Designing a minibinder for a cytochrome P460 family protein

How does a small helical protein cover an oily patch without stranding the polar groups around it? That is the problem posed by this site on a cytochrome P460 family protein from Alphaproteobacteria, where phenylalanines, methionines and prolines lie among charged and hydrogen-bonding side chains. Every structure and binding outcome here is a computed prediction, not a laboratory measurement.

The target sequence is: MFETMKAAYAKSDKGDASGYSNWRQYSTQAYVSDTHGGRYVQNWGNSAAKAYGLYENAGTFPPGAKLGKDSFGVNAKGDVSVGPLFLMEKMQAGFNPDSDDWRYTMVMPNGSVFGTTNGAGSDNVAFCIGCHQSVTPEQDNVMLLPEEYRVK

The starting binder sequence is: SRRRRKEIVRENAKSSPNTESLREIVKILREVVEDSSSVEDFFGKLNEQHPDIPDDIALIFGDLKLAGIKTAREFVDLLDEVAREQ

Each mutant is compared with the parent, the best design so far, and its swaps carry forward only if it ranks higher.

The binder's Phe43, in helix 3, rests against target Phe114 and Phe127, while its Asp56, in helix 4, forms a salt bridge with target Arg39. Are F43M and D56Q together deleterious to binding? Yes, they are predicted to be. No reliable bound arrangement emerges, and losing either the aromatic ring or the charge could be responsible.

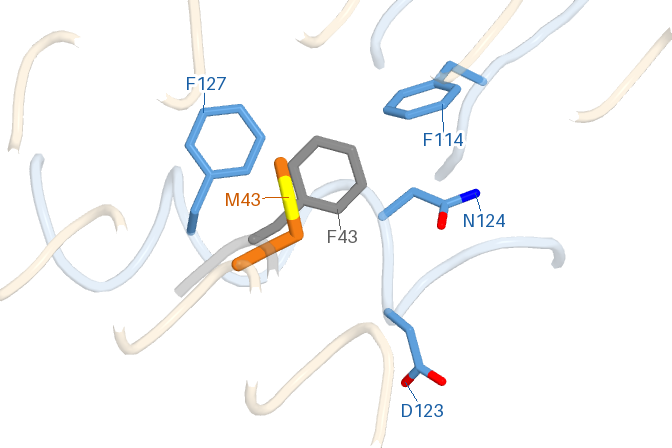
F43M beside target Phe114 and Phe127, with the old side chain gray, the new one orange and target residues blue. Dashes in these pictures mark polar contacts in a single prediction; the discussion ignores those that don't recur across predictions.

Binder Asp55, in helix 4, hydrogen-bonds to target His36 and touches Phe86. Assuming the D55I mutant were built, would it beat the parent? Most likely, yes: it ranks higher and becomes the parent. Isoleucine gives up the hydrogen bond but contacts target His36, Gly37, Pro84, Phe86 and Phe127, suggesting that this largely nonpolar pocket prefers hydrocarbon to a charge.

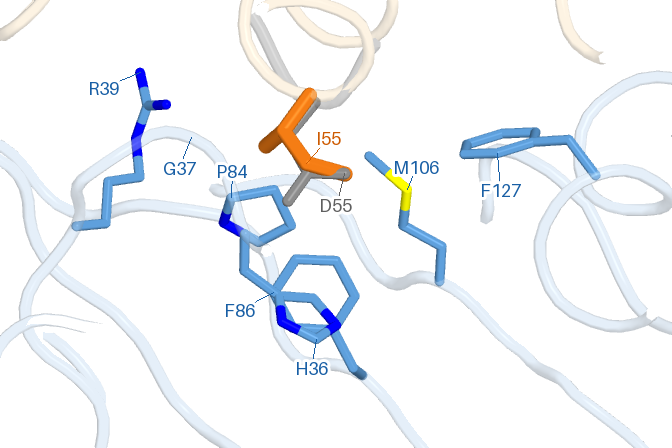
D55I among target His36, Pro84, Phe86 and Phe127.

With Ile55 seated in that pocket, is I55Y better, worse or the same? Much worse, by prediction. The binder finds no convincing placement, perhaps because tyrosine's long, rigid ring does not fit where isoleucine does.

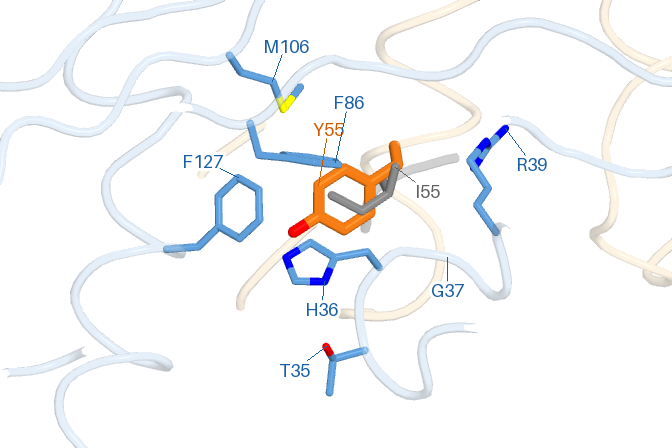
I55Y near target His36, Phe86 and Phe127.

Binder Lys14, in helix 1, makes a backbone hydrogen bond to target Asn75. In helix 4, Ala58 and Phe61 both meet target Phe114, and Ala58 also meets target Met106. How do K14R, A58S and F61L look together? Very poor; modelled binding deteriorates sharply. The complex becomes uncertain. A hydroxyl on a nonpolar surface or a lost ring might explain it, but no swap can be singled out.

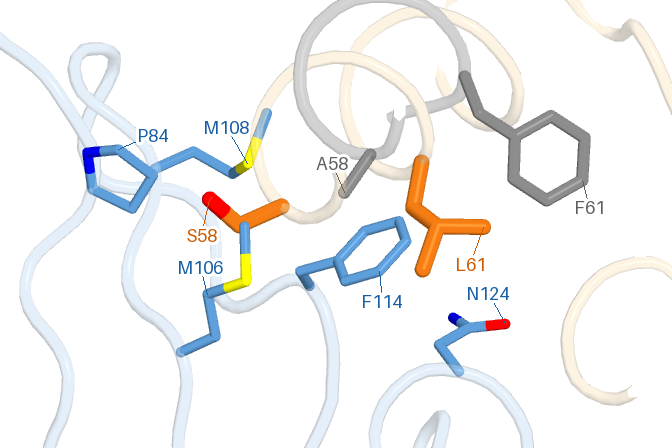
A58S and F61L, overlaid on the parent's pose, near target Met106 and Phe114.

Binder Asp56 pairs with target Arg39, and Leu59, a turn along helix 4, lies against target Pro84, Met108 and Pro109. So if we introduce D56E and L59Y, does binding go down? Yes, it is predicted to drop steeply, leaving no dependable pose. Glutamate keeps the charge, so its extra length or tyrosine's bulk may be at fault.

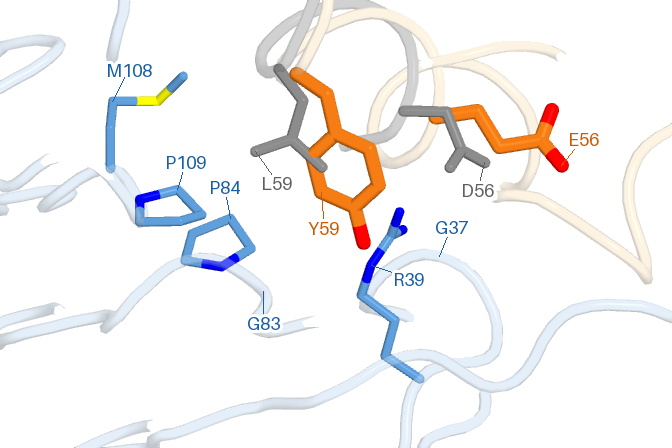
D56E and L59Y, overlaid on the parent's pose, near target Arg39, Pro84 and Met108.

Return to binder Ile55, between target His36, Phe86 and their neighbours. Is I55E deleterious? Yes, severely so in the prediction, which cannot place the binder with confidence. Burying a carboxylate here probably costs more than the nearby target Arg39 can repay.

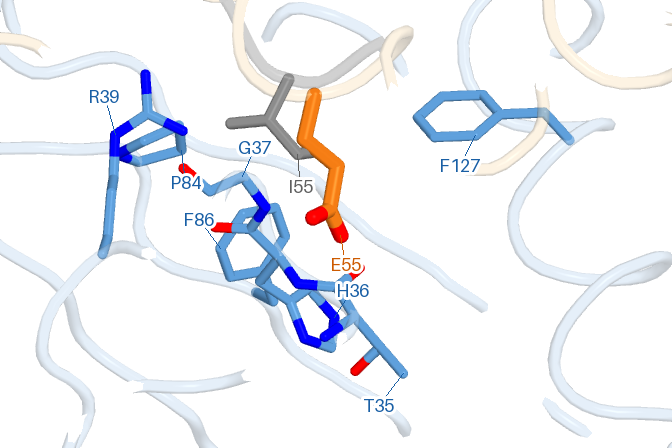
I55E near target His36, Arg39 and Phe86.

Binder Ala58 offers just a methyl group to target Met106 and Phe114. Would an A58I mutant, once built, beat the parent? Probably not; it is expected to fall far short. No clear complex forms. Both residues are nonpolar, so the likely trouble is lack of room.

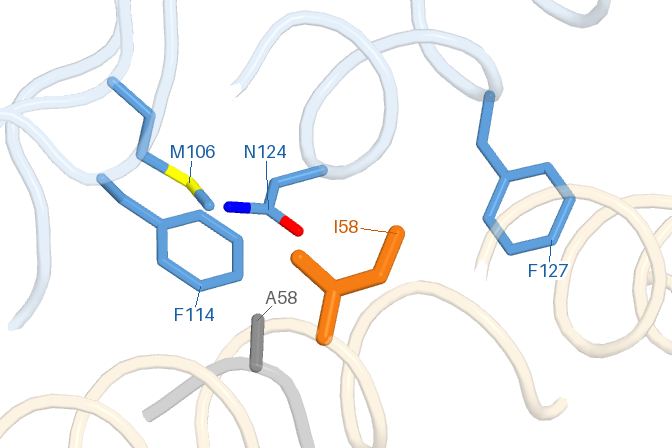
A58I beside target Met106 and Phe114.

Ser16, in a binder loop, only grazes target Arg39 and Asn75, while binder Asp56 holds the salt bridge to that arginine. Is S16L with D56E better, worse or the same? Far worse, as computed, and without a trustworthy pose. D56E again appears in a losing mutant, hinting that the bridge needs the shorter acid, though it has company both times.

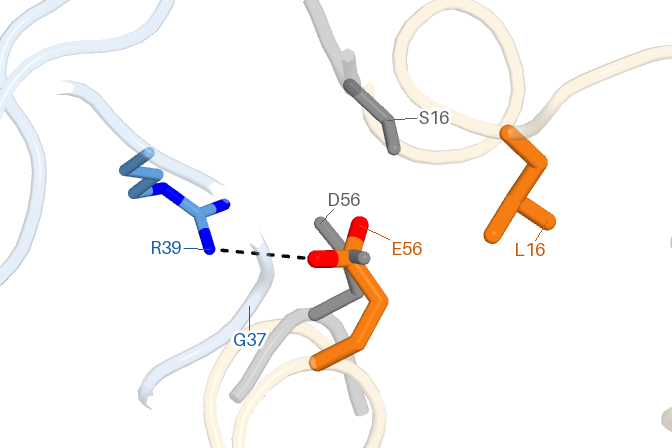
D56E and S16L near target Gly37 and Arg39.

Binder Ser15, in helix 1, brushes target Asn75 and Ser81, while Ile55 and Leu59 cover the nonpolar surface around target Pro84. How does the combination of S15L, I55F and L59I look? Poor; predicted binding deteriorates. The docking is uncertain, and although the helix 4 swaps stay hydrophobic, their altered shapes may fit less well.

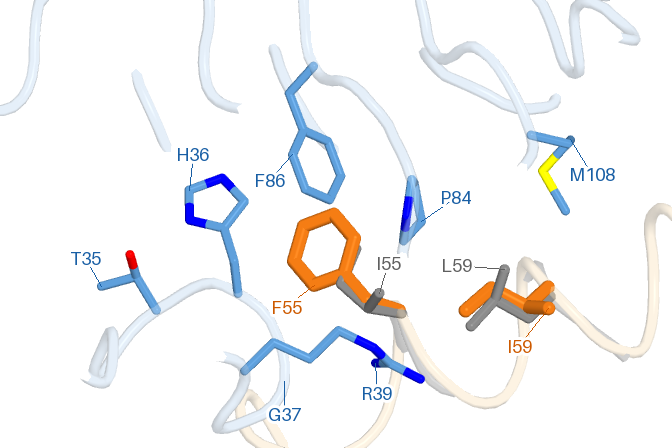
I55F and L59I near target Pro84, Phe86 and Met108.

Like Ser15, binder Gly62 makes only faint contact, in its case from helix 4 to target Met108 and Phe114. Asn47, in helix 3, leans on target Phe127. If we introduce S15N, N47F and G62M, does binding go down? Yes, the prediction drops heavily, with no settled pose. Crowding at position 47 or 62 is a plausible cause.

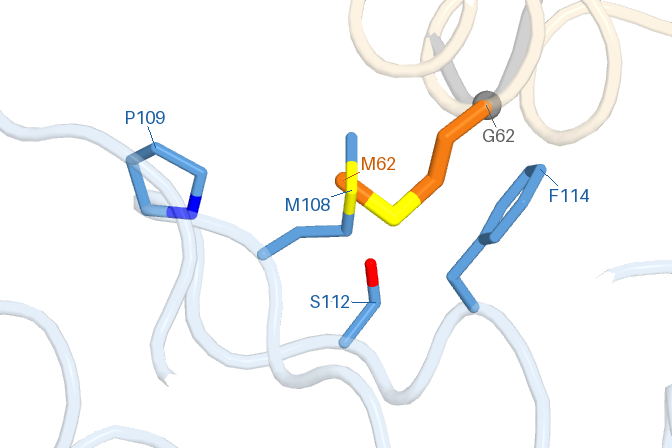
G62M, overlaid on the parent's pose, near target Met108 and Phe114.

Binder Phe43 contacts target Phe114 and Phe127, Leu59 contacts the target's Met108 patch, and Leu66, in helix 4, skims target Asn110 and Ser112. Are F43A, L59Y and L66F deleterious together? Yes, strongly, by prediction. No credible complex results, possibly because packing is removed in one place while bulk is added in others.

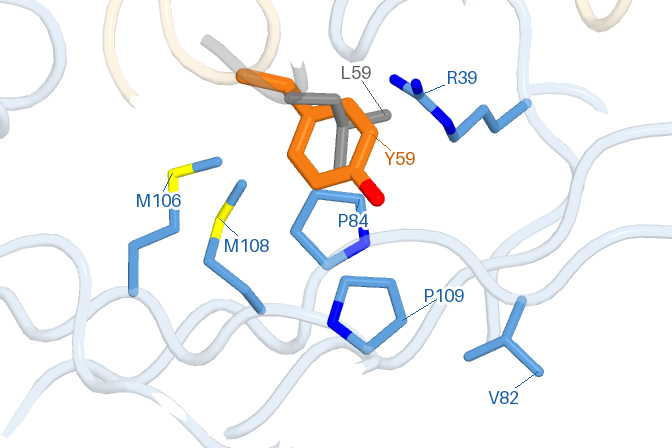
L59Y among target Pro84, Met108 and Pro109.

Binder Ser15 still scarcely reaches target Asn75 and Ser81. If S15M were made alone, would it beat the parent? Most likely, yes; it ranks higher and is carried forward. Methionine lies against target Asp79 and Ser81, and binder Ile55 gains contact with target Arg39. The long, flexible chain seems to span a gap that serine leaves open.

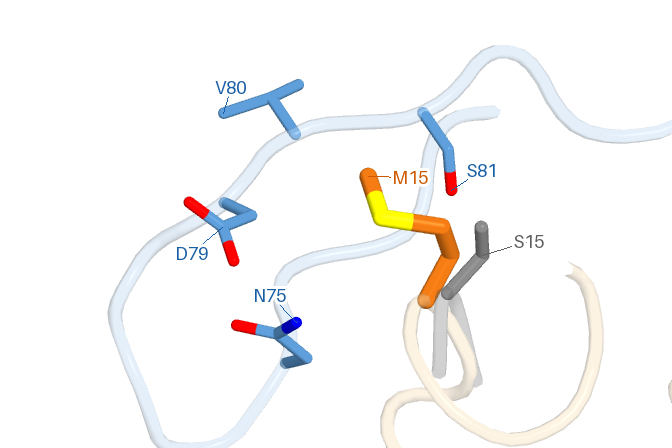
S15M beside target Asn75, Asp79 and Ser81.

Binder Asn47 rests on target Phe127, and Gly62 hovers by target Met108 and Phe114. Is N47G with G62S better, worse or the same? Far better in the model, and both swaps join the parent. Ser62 presses on target Met108 and makes a backbone hydrogen bond to Asn110, while Gly47 hardly touches target Phe127. Elsewhere, binder Asn18 bonds to the backbone of target Gly37, Phe43 meets target Asn124, and Leu66 meets target Asn110. Binder Glu40 leaves target Ala126 and the like-charged Asp123. The binder appears to resettle, and either swap could be the cause.

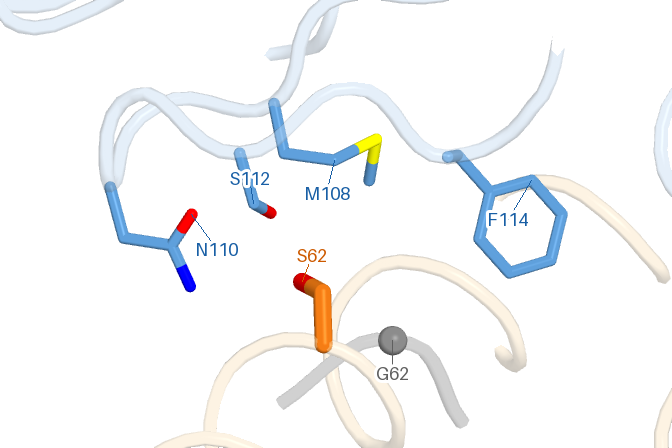
G62S near target Met108, Asn110 and Ser112.

Binder Pro54, in helix 4, sits against target Phe127. How does P54V look? Unremarkable, with predicted binding about unchanged, so the parent stays. Valine touches the same ring, apparently an equivalent nonpolar contact, and the bond from binder Asn18 to target Gly37 disappears.

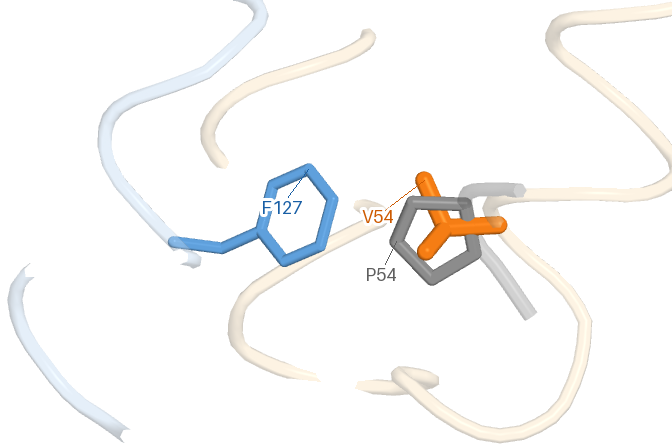
P54V beside target Phe127.

In this parent, binder Phe61 only brushes target Phe114. If we introduce F61Y, does binding go down? No, it is predicted to hold steady, and the parent is kept. Tyrosine's contact is just as light, so its hydroxyl probably has little to gain or disturb.

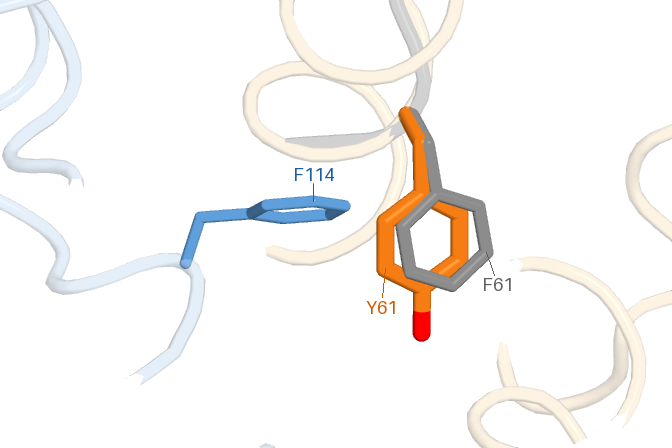
F61Y beside target Phe114.

Binder Phe43 now meets target Phe114 and Asn124, Gly47 lies near target Phe127, and Leu66 touches target Asn110. Are F43E, G47E and L66I deleterious? Yes, the computed loss is large, and the pose becomes unreliable. New acids facing aromatic rings, not far from target Asp123, are the likeliest explanation.

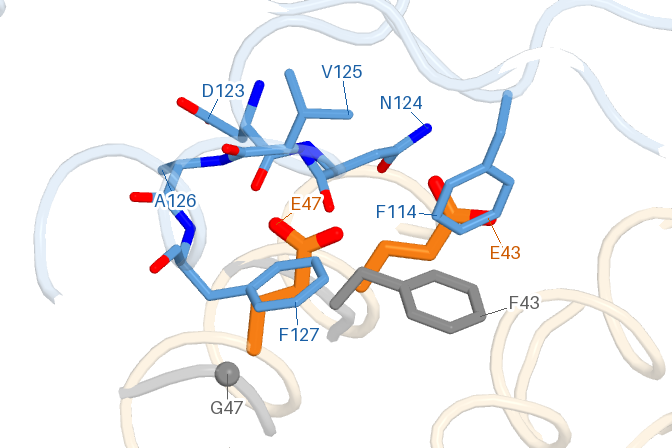
F43E and G47E, overlaid on the parent's pose, near target Phe114, Asp123 and Phe127.

Pro51, in a binder loop, has only a glancing contact with target Phe127. Would a P51M mutant beat the parent? Probably not; it is predicted to fall short. Methionine reaches target Cys131, while binder Asn18 loses its bond to target Gly37. P54V loses that bond without penalty, so the contacts do not readily explain the decline.

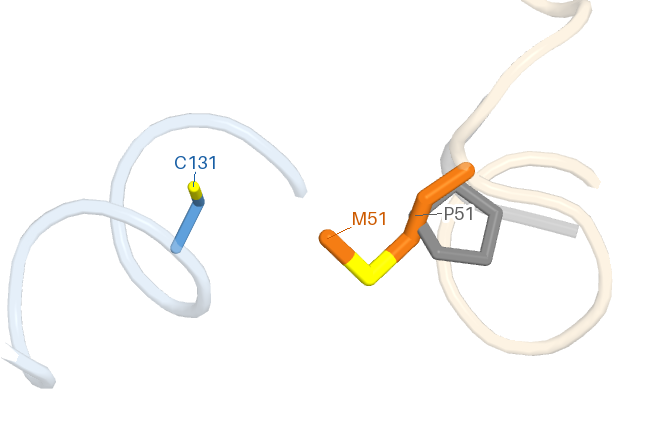
P51M beside target Cys131.

Binder Lys14 has its backbone bond to target Asn75, while Pro51 grazes target Phe127 and Pro54 rests on it. Is the mutant combining K14R, P51M and P54V better, worse or the same? Better, by prediction, and all three swaps are kept. Arg14 retains the backbone bond and adds a salt bridge to target Asp79, Met51 contacts target Thr35 and Cys131, and Val54 stays on target Phe127. Binder Ile55 gains target Met106, Ser62 adds a hydrogen bond to target Asn110, and Glu40 returns to target Asp123, while the binder's Asn18 bond is lost. The salt bridge may help, but K14R is never tested alone, and the swaps may depend on one another.

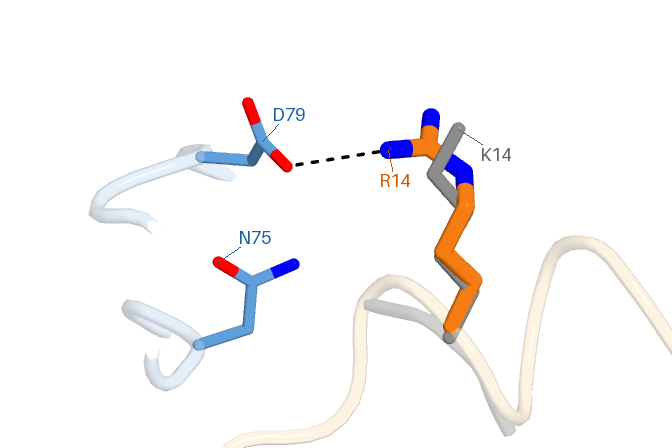
K14R near target Asn75 and Asp79.

This mutant is the best of the series and is predicted to bind far better than the start. It carries K14R, S15M, N47G, P51M, P54V, D55I and G62S.

Its sequence is: SRRRRKEIVRENARMSPNTESLREIVKILREVVEDSSSVEDFFGKLGEQHMDIVIDIALIFSDLKLAGIKTAREFVDLLDEVAREQ

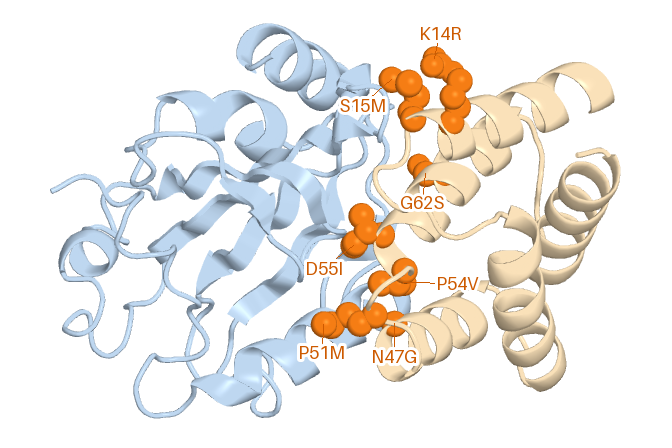
The whole final complex, with the target pale blue, the binder pale orange and side chains that differ from the start as orange spheres.

What, then, does this target want? The predictions favor a closely fitted nonpolar face on binder helix 4: isoleucine at 55 in the pocket by target Phe86, a small alanine at 58 against target Phe114, and leucine at 59 over target Pro84 and Met108. Binder Phe43 extends that face, and either proline or valine serves at 54. Around this core, the favored binder has Asp56 paired with target Arg39, Arg14 paired with target Asp79, Ser62 and Asp63 bonded to target Asn110, and Met15 reaching target Ser81. Gly47 and Ser62 are supported only as a pair, Arg14 and Met51 only in combination with Val54, and the preferences at 43, 56 and 59 rest on mutants with several swaps.

The predictions most clearly disfavor an acid or tyrosine at binder position 55 and the bulk of isoleucine at 58. More tentatively, they warn against removing the ring at 43, altering the acid at 56, or putting larger side chains at 47, 59 and 62.